A binder at this site must satisfy two kinds of chemistry at once: a nonpolar patch of aromatic and methionine side chains, and neighbouring loops and strands that present charges and exposed backbone. The target is an Activator of Hsp90 ATPase homologue 1/2-like C-terminal domain-containing protein from Hyphomicrobiales, and the binder is a nanobody. All structures and binding changes here are computed rather than measured.

Target sequence: MTIHQEVHFKGTPKDIYDLLLNSARFQAMTGGRSAHISTHEGGEVSMFGGDIEARNVELVPNRRIVQTWRSRAWPEGIFSIVRFELQADGTGTRLVFDQNGYPQATHHMLEDGWQKMYWGPMNHALKHH

Starting nanobody: EVQLVESGGGLVQPGGSLTLSCAASGFSIFFYSMAWYRQAPGKKRELVAGIPLFAGPHYMDSVKGRFTISRDNAKNSVYLQMNSLRAEDTAVYYCATKIKTRLENLLTPEAYNLWGQGTLVTVSS

The predicted pose of the binder on its target:
Amino acid sequence: MTIHQEVHFKGTPKDIYDLLLNSARFQAMTGGRSAHISTHEGGEVSMFGGDIEARNVELVPNRRIVQTWRSRAWPEGIFSIVRFELQADGTGTRLVFDQNGYPQATHHMLEDGWQKMYWGPMNHALKHH
Amino acid sequence: EVQLVESGGGLVQPGGSLTLSCAASGFSIFFYSMAWYRQAPGKKRELVAGIPLFAGPHYMDSVKGRFTISRDNAKNSVYLQMNSLRAEDTAVYYCATKIKTRLENLLTPEAYNLWGQGTLVTVSS
């Protein structure tokens, strides 16, 4: 099974890219859970206080982020690949998200989790006040 | 003030059931992994069940199939449904989560560091 989601945001591709890769911004939008996010390809990523681990695979500024991505609750050695594609859409951005390689039993939790833990908080952060 | 408060403990016969509740205040549990621990007299505190982010609940082996952990983000609460209770389940049960901690290694996961006061479960005939 794979996950494919498309989400529209009022912010620019740069705004979205920064929310996903700026440690302070990511931490703020996720309720203050610690985030330490490398801005380099091959760099390590820790999010949600270390509950989520990732590594940057490909970074195309303001256009694409590809990471290995896993919950620490998954079996050791199991990770997924996530891809965030950003397309300008008028004054906003269309984010095309794909995830593969996650444990099959977590599919529905991940589908809901991206909506609630990423897209919702990101949309809230972009409205700012 | 950030707080977890457990309730629902009591005296129950073997084979009985109890539902424990954990109400959080001063923060939203929305972005947090939540867990139940227990401590019997003279024993170390042990993990009973957890609800991690982006994964299903997990349980210690001796409670699998008997206990169910759940969360209700709208009520800011976590629950532990305990069925088919046994004498060895007698303990003080604690709700716990990870609140921001001092990190010496950025790759080290945060440890559970916020605990409730506990609720006593006694299983006795």

Numbering is sequential along each chain. Initially, the binder's Phe31 in CDR1 and Leu53 and Phe54 in CDR2 gather around target Phe48 and Met117, while binder Ser33 and Lys98 engage target Asp51. Each variant is made from, and compared with, the best design so far, called the working design.

The first substitution, Lys98→Thr in CDR3, is predicted to be strongly deleterious. Lysine forms a salt bridge with target Asp51, which short, uncharged threonine cannot reproduce. That loss is a likely cause, although the variant cannot be placed reliably on the target.

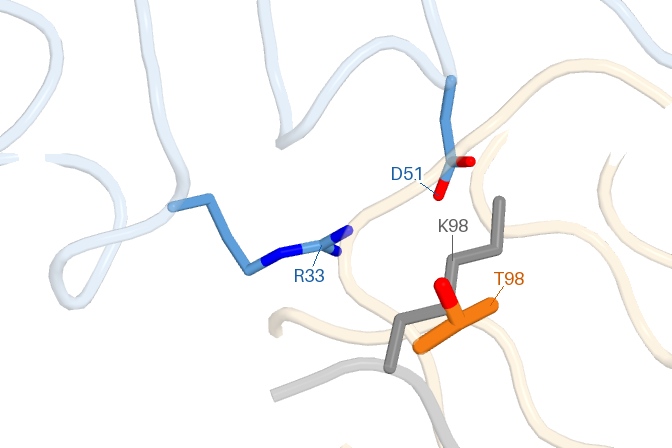
Lys98→Thr laid onto the earlier pose near target Arg33 and Asp51, with the old side chain gray, the new one orange and target residues blue. Only one of the repeated predictions is pictured each time, with dashes for its possible hydrogen bonds; the discussion ignores those that don't recur across predictions.

With Phe30→Tyr/Phe54→Val, predicted affinity decreases sharply. Binder Phe54 nestles among target Phe48, Ile52, Trp69, Leu110, Gly113, Met117 and Tyr118. Of this packing, valine retains only Leu110, and the pose shifts. Binder Tyr30 gains hydrogen bonds to target Asp112, but these apparently cannot make up for the lost nonpolar burial.

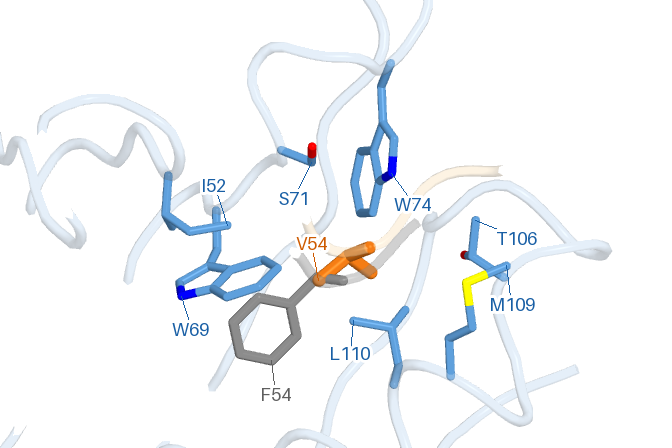
Phe54→Val near target Ile52, Trp69, Trp74 and Leu110.

Ser33→Tyr/Lys100→Thr is a much poorer predicted binder. Binder Ser33 hydrogen-bonds to target Asp51, whereas Lys100 only grazes target Ser34. A bulky ring may not fit where serine does, but the variant's geometry is uncertain and neither substitution is tested alone.

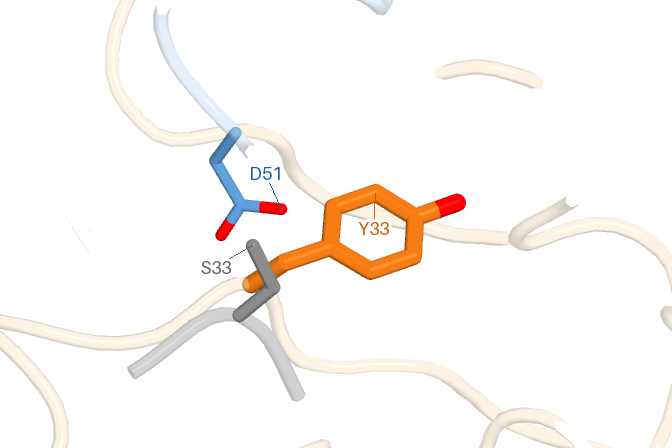
Ser33→Tyr beside target Asp51.

In CDR2, Leu53→Ala/Ala55→Tyr is predicted to be highly deleterious. It trims a side chain resting against target Phe48 and Met117 and enlarges one that skims target Ser71, Trp74 and Met109. Lost packing and new crowding are both plausible, though no dependable pose emerges to distinguish them.

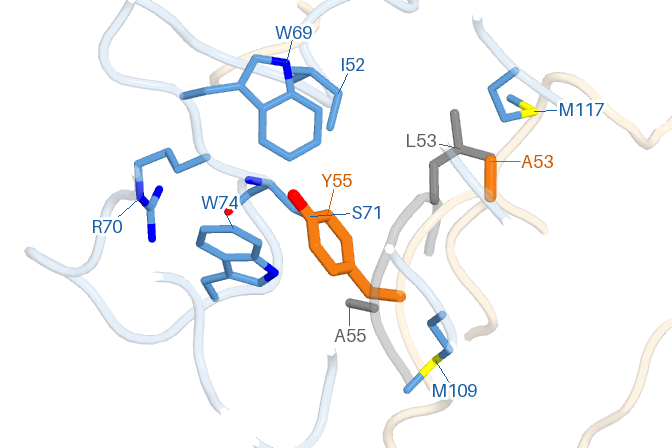
Leu53→Ala/Ala55→Tyr laid onto the earlier pose, near target Trp69, Ser71, Trp74, Met109 and Met117.

Predicted affinity decreases with Phe30→Asp/Tyr32→Ile in CDR1. Binder Phe30 lies against target Lys116 and Met117, while aspartate hardly reaches the methionine, a poor partner for a carboxylate. Ile32 maintains contact with target Arg33, but binder Phe31 and Leu53 lose some packing, so the cost may be spread across the interface.

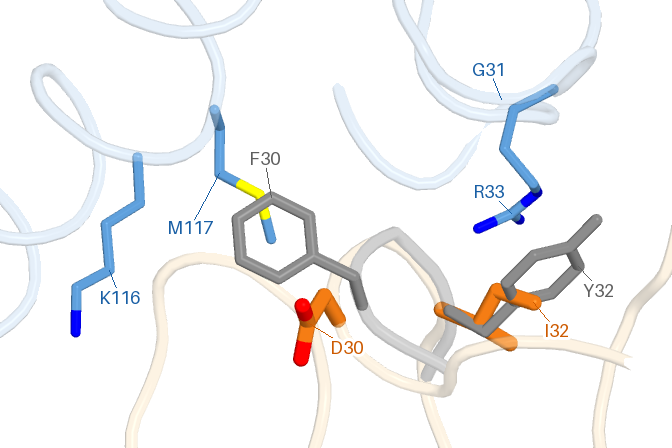
Phe30→Asp/Tyr32→Ile with target Gly31, Arg33, Lys116 and Met117.

Phe30→Lys/Pro52→Phe is predicted to be beneficial and becomes the working design. Binder Lys30 still contacts target Met117, presumably through its long aliphatic stem, and Phe52 takes over proline's contact with target Ala73. Elsewhere, binder Phe54 reaches target Trp114, while Lys98 and Thr101 gain hydrogen bonds to target Arg33 and Ser34, respectively. These gains seem to outweigh CDR2's loss of backbone hydrogen bonds and some Leu53 packing, but neither substitution can be credited alone.

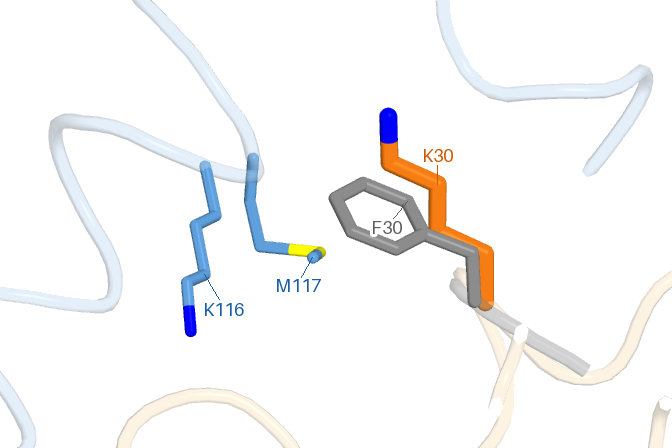
Phe30→Lys beside target Lys116 and Met117.

For Ser33→Lys/Leu103→Gln, predicted affinity decreases greatly. Binder Lys33 forms a salt bridge with target Asp51, but Lys98 loses its own, suggesting that the lysines compete for one carboxylate. In CDR3, Gln103 sits against target Gly50 and gives up leucine's packing and backbone hydrogen bond with target Arg72. A new salt bridge need not be a net gain.

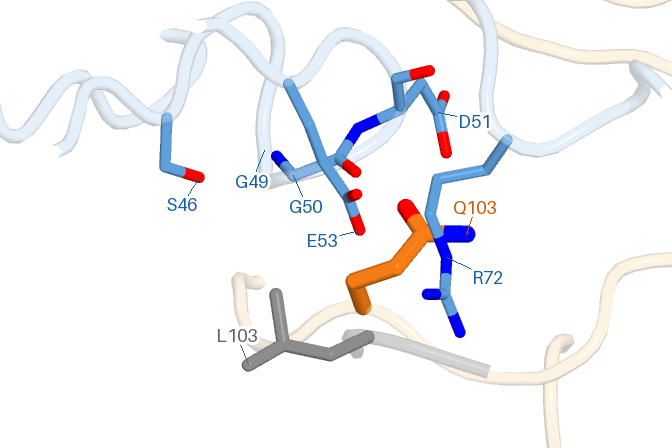
Leu103→Gln near target Gly49, Gly50, Asp51 and Arg72.

Phe31→His/Glu104→Pro gives a far poorer predicted binder. Binder Phe31 fits among target Thr30, Gly31, Arg33, Phe48, Met117 and Pro121, while Glu104 merely brushes target Arg72. Histidine may be too polar for that pocket, or proline may distort CDR3. Without a trustworthy pose, both remain conjecture.

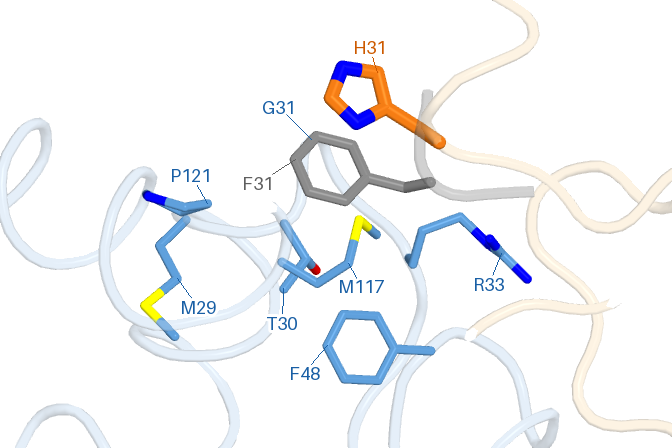
Phe31→His among target Thr30, Arg33, Phe48, Met117 and Pro121.

Predicted affinity increases with Tyr32→His/Pro57→Thr, and both substitutions are carried forward. Binder His32 leans on target Arg33 as tyrosine does. In CDR2, Pro57 has only a glancing contact with target Met109, and threonine has no consistent partner. The contacts do not explain the improvement.

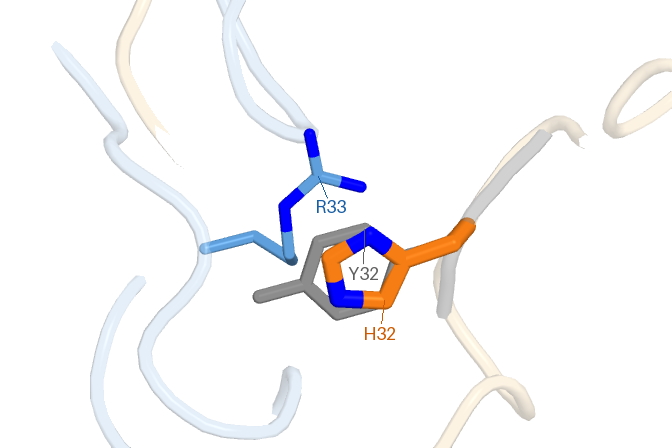
Tyr32→His beside target Arg33.

Leu103→Ile/Leu106→Phe is predicted to be strongly deleterious. In the working design, both CDR3 leucines make backbone hydrogen bonds with target Arg72. Ile103 no longer holds the target, and Phe106 keeps the packing against target Asp51, Arg72 and Ala73 but loses its hydrogen bond. Although the side chains stay hydrophobic, their new shapes probably displace the loop backbone.

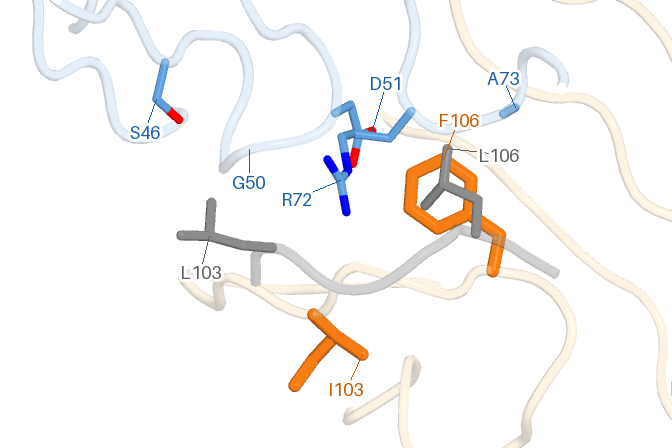
Leu103→Ile/Leu106→Phe near target Gly50, Asp51, Arg72 and Ala73.

Leu103→Phe/Leu106→Phe is a poorer predicted binder than the working design. Binder Phe103 scarcely meets target Gly49, and the backbone hydrogen bonds with target Arg72 disappear, as does the bond from binder Thr101 to target Ser34. The penalty is smaller than with isoleucine, but both variants contain Phe106, so its own effect remains unresolved.

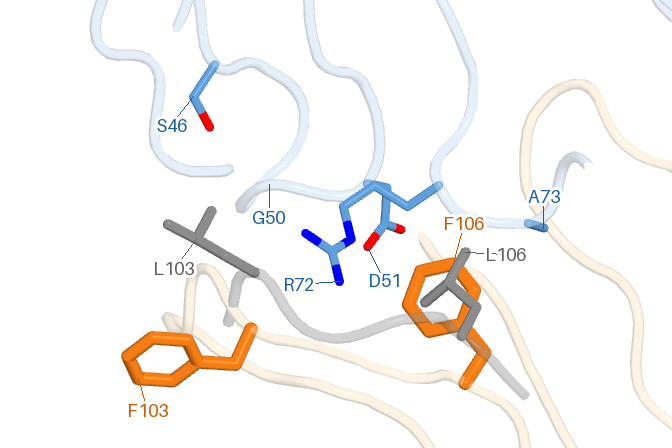
Leu103→Phe/Leu106→Phe near target Gly50, Asp51, Arg72 and Ala73.

Phe31→Tyr is predicted to be beneficial and joins the working design. Tyrosine keeps the same pocket contacts and the backbone hydrogen bond to target Arg33. Because this substitution stands alone, the gain traces to the added hydroxyl. It may suit the pocket's partly polar edge, though no new contact confirms this.

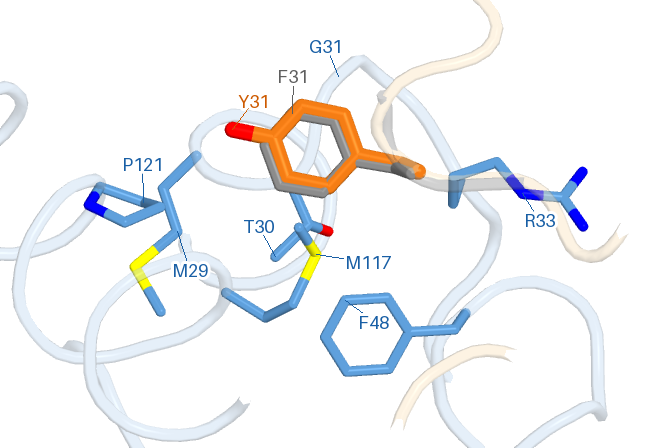
Phe31→Tyr among target Thr30, Gly31, Arg33, Phe48, Met117 and Pro121.

With Tyr31→Phe/His32→Ile, predicted affinity decreases steeply. Binder Ile32 still touches target Arg33, but Phe31 loses its packing there. Farther away, binder Thr101 and Arg102 lose hydrogen bonds to target Ser34 and Gly49. Removing the hydroxyl probably contributes, and the CDR1 changes may also unsettle CDR3.

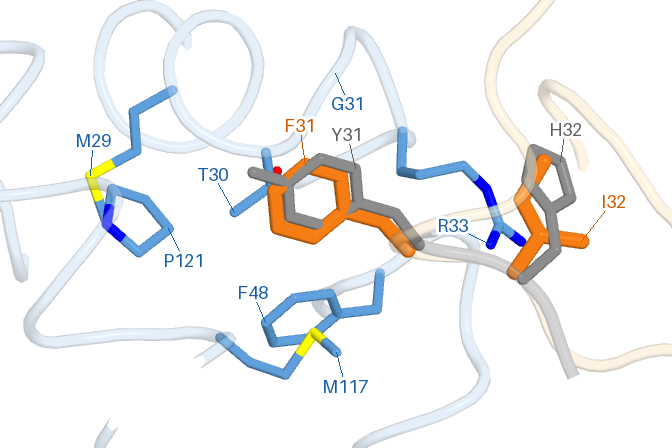
Tyr31→Phe/His32→Ile near target Gly31, Arg33, Phe48 and Met117.

Tyr31→Phe/His32→Tyr is a much poorer predicted binder. Restoring both starting residues leaves the contacts essentially unchanged, so they offer no explanation. The result agrees with a modelled preference for Tyr31 alongside His32, without isolating the histidine's share.

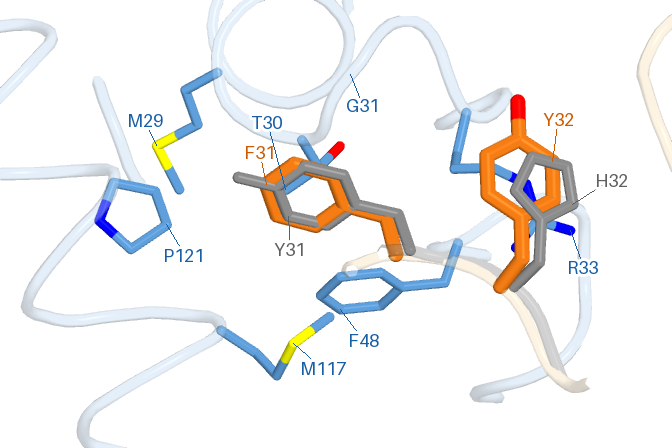
Tyr31→Phe/His32→Tyr near target Gly31, Arg33, Phe48 and Met117.

Arg102→Gly/Asn105→Ser in CDR3 increases predicted affinity and is kept. Binder position 102 pairs with target Gly49 backbone to backbone, so glycine preserves the hydrogen bond without a side chain. Ser105, like asparagine, stays at the fringe near target Arg72 and Glu76. Binder Leu103 shifts its packing from target Arg72 to Gly50, suggesting that the smaller residues let the loop settle differently.

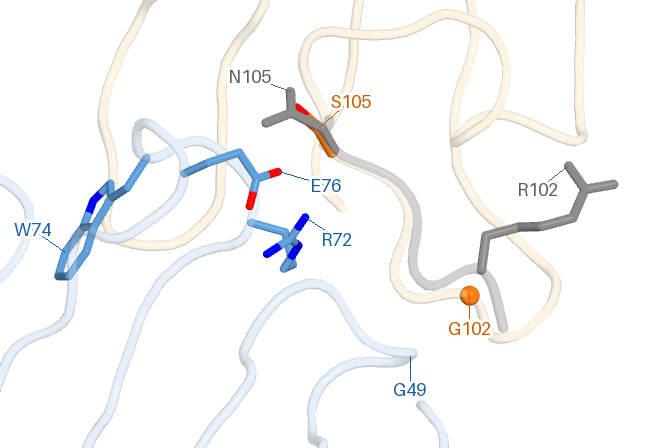
Arg102→Gly/Asn105→Ser near target Gly49, Arg72, Trp74 and Glu76.

The best design overall carries Phe30→Lys/Phe31→Tyr/Tyr32→His/Pro52→Phe/Pro57→Thr/Arg102→Gly/Asn105→Ser. It is a far better predicted binder than the starting nanobody, and its interface is modelled with confidence.

Final nanobody: EVQLVESGGGLVQPGGSLTLSCAASGFSIKYHSMAWYRQAPGKKRELVAGIFLFAGTHYMDSVKGRFTISRDNAKNSVYLQMNSLRAEDTAVYYCATKIKTGLESLLTPEAYNLWGQGTLVTVSS

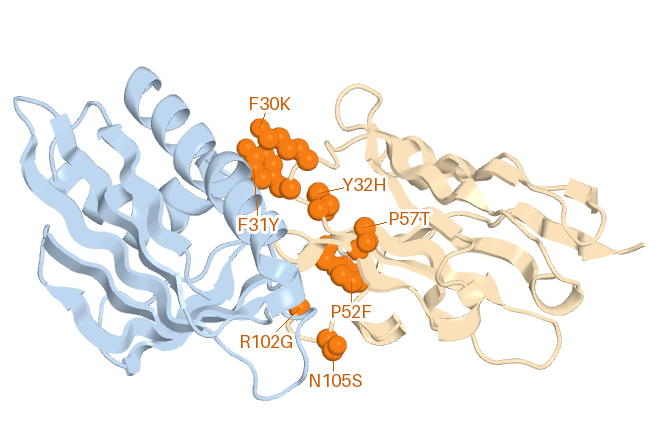
The whole final complex, with the target pale blue, the binder pale orange and side chains that differ from the start as orange spheres.

Against this target, the predictions favor aromatic anchors at binder positions 31 and 54, tyrosine and phenylalanine respectively, around target Phe48 and Met117. Leu53 supports them, as does a side chain at position 30 long enough to lie against that methionine. At target Asp51, they favor the binder's small Ser33 together with a single positive partner, Lys98. In CDR3, they favor leucines at 103 and 106 and a backbone able to hydrogen-bond with target Gly49 and Arg72. Binder Lys30, His32, Phe52, Thr57, Gly102 and Ser105 are supported only as members of pairs.

The predictions disfavor variants that shrink the CDR2 hydrophobic residues, remove the charge at 98, put bulk or a competing charge at 33, or reshape the CDR3 leucines, though most of these warnings also rest on paired substitutions.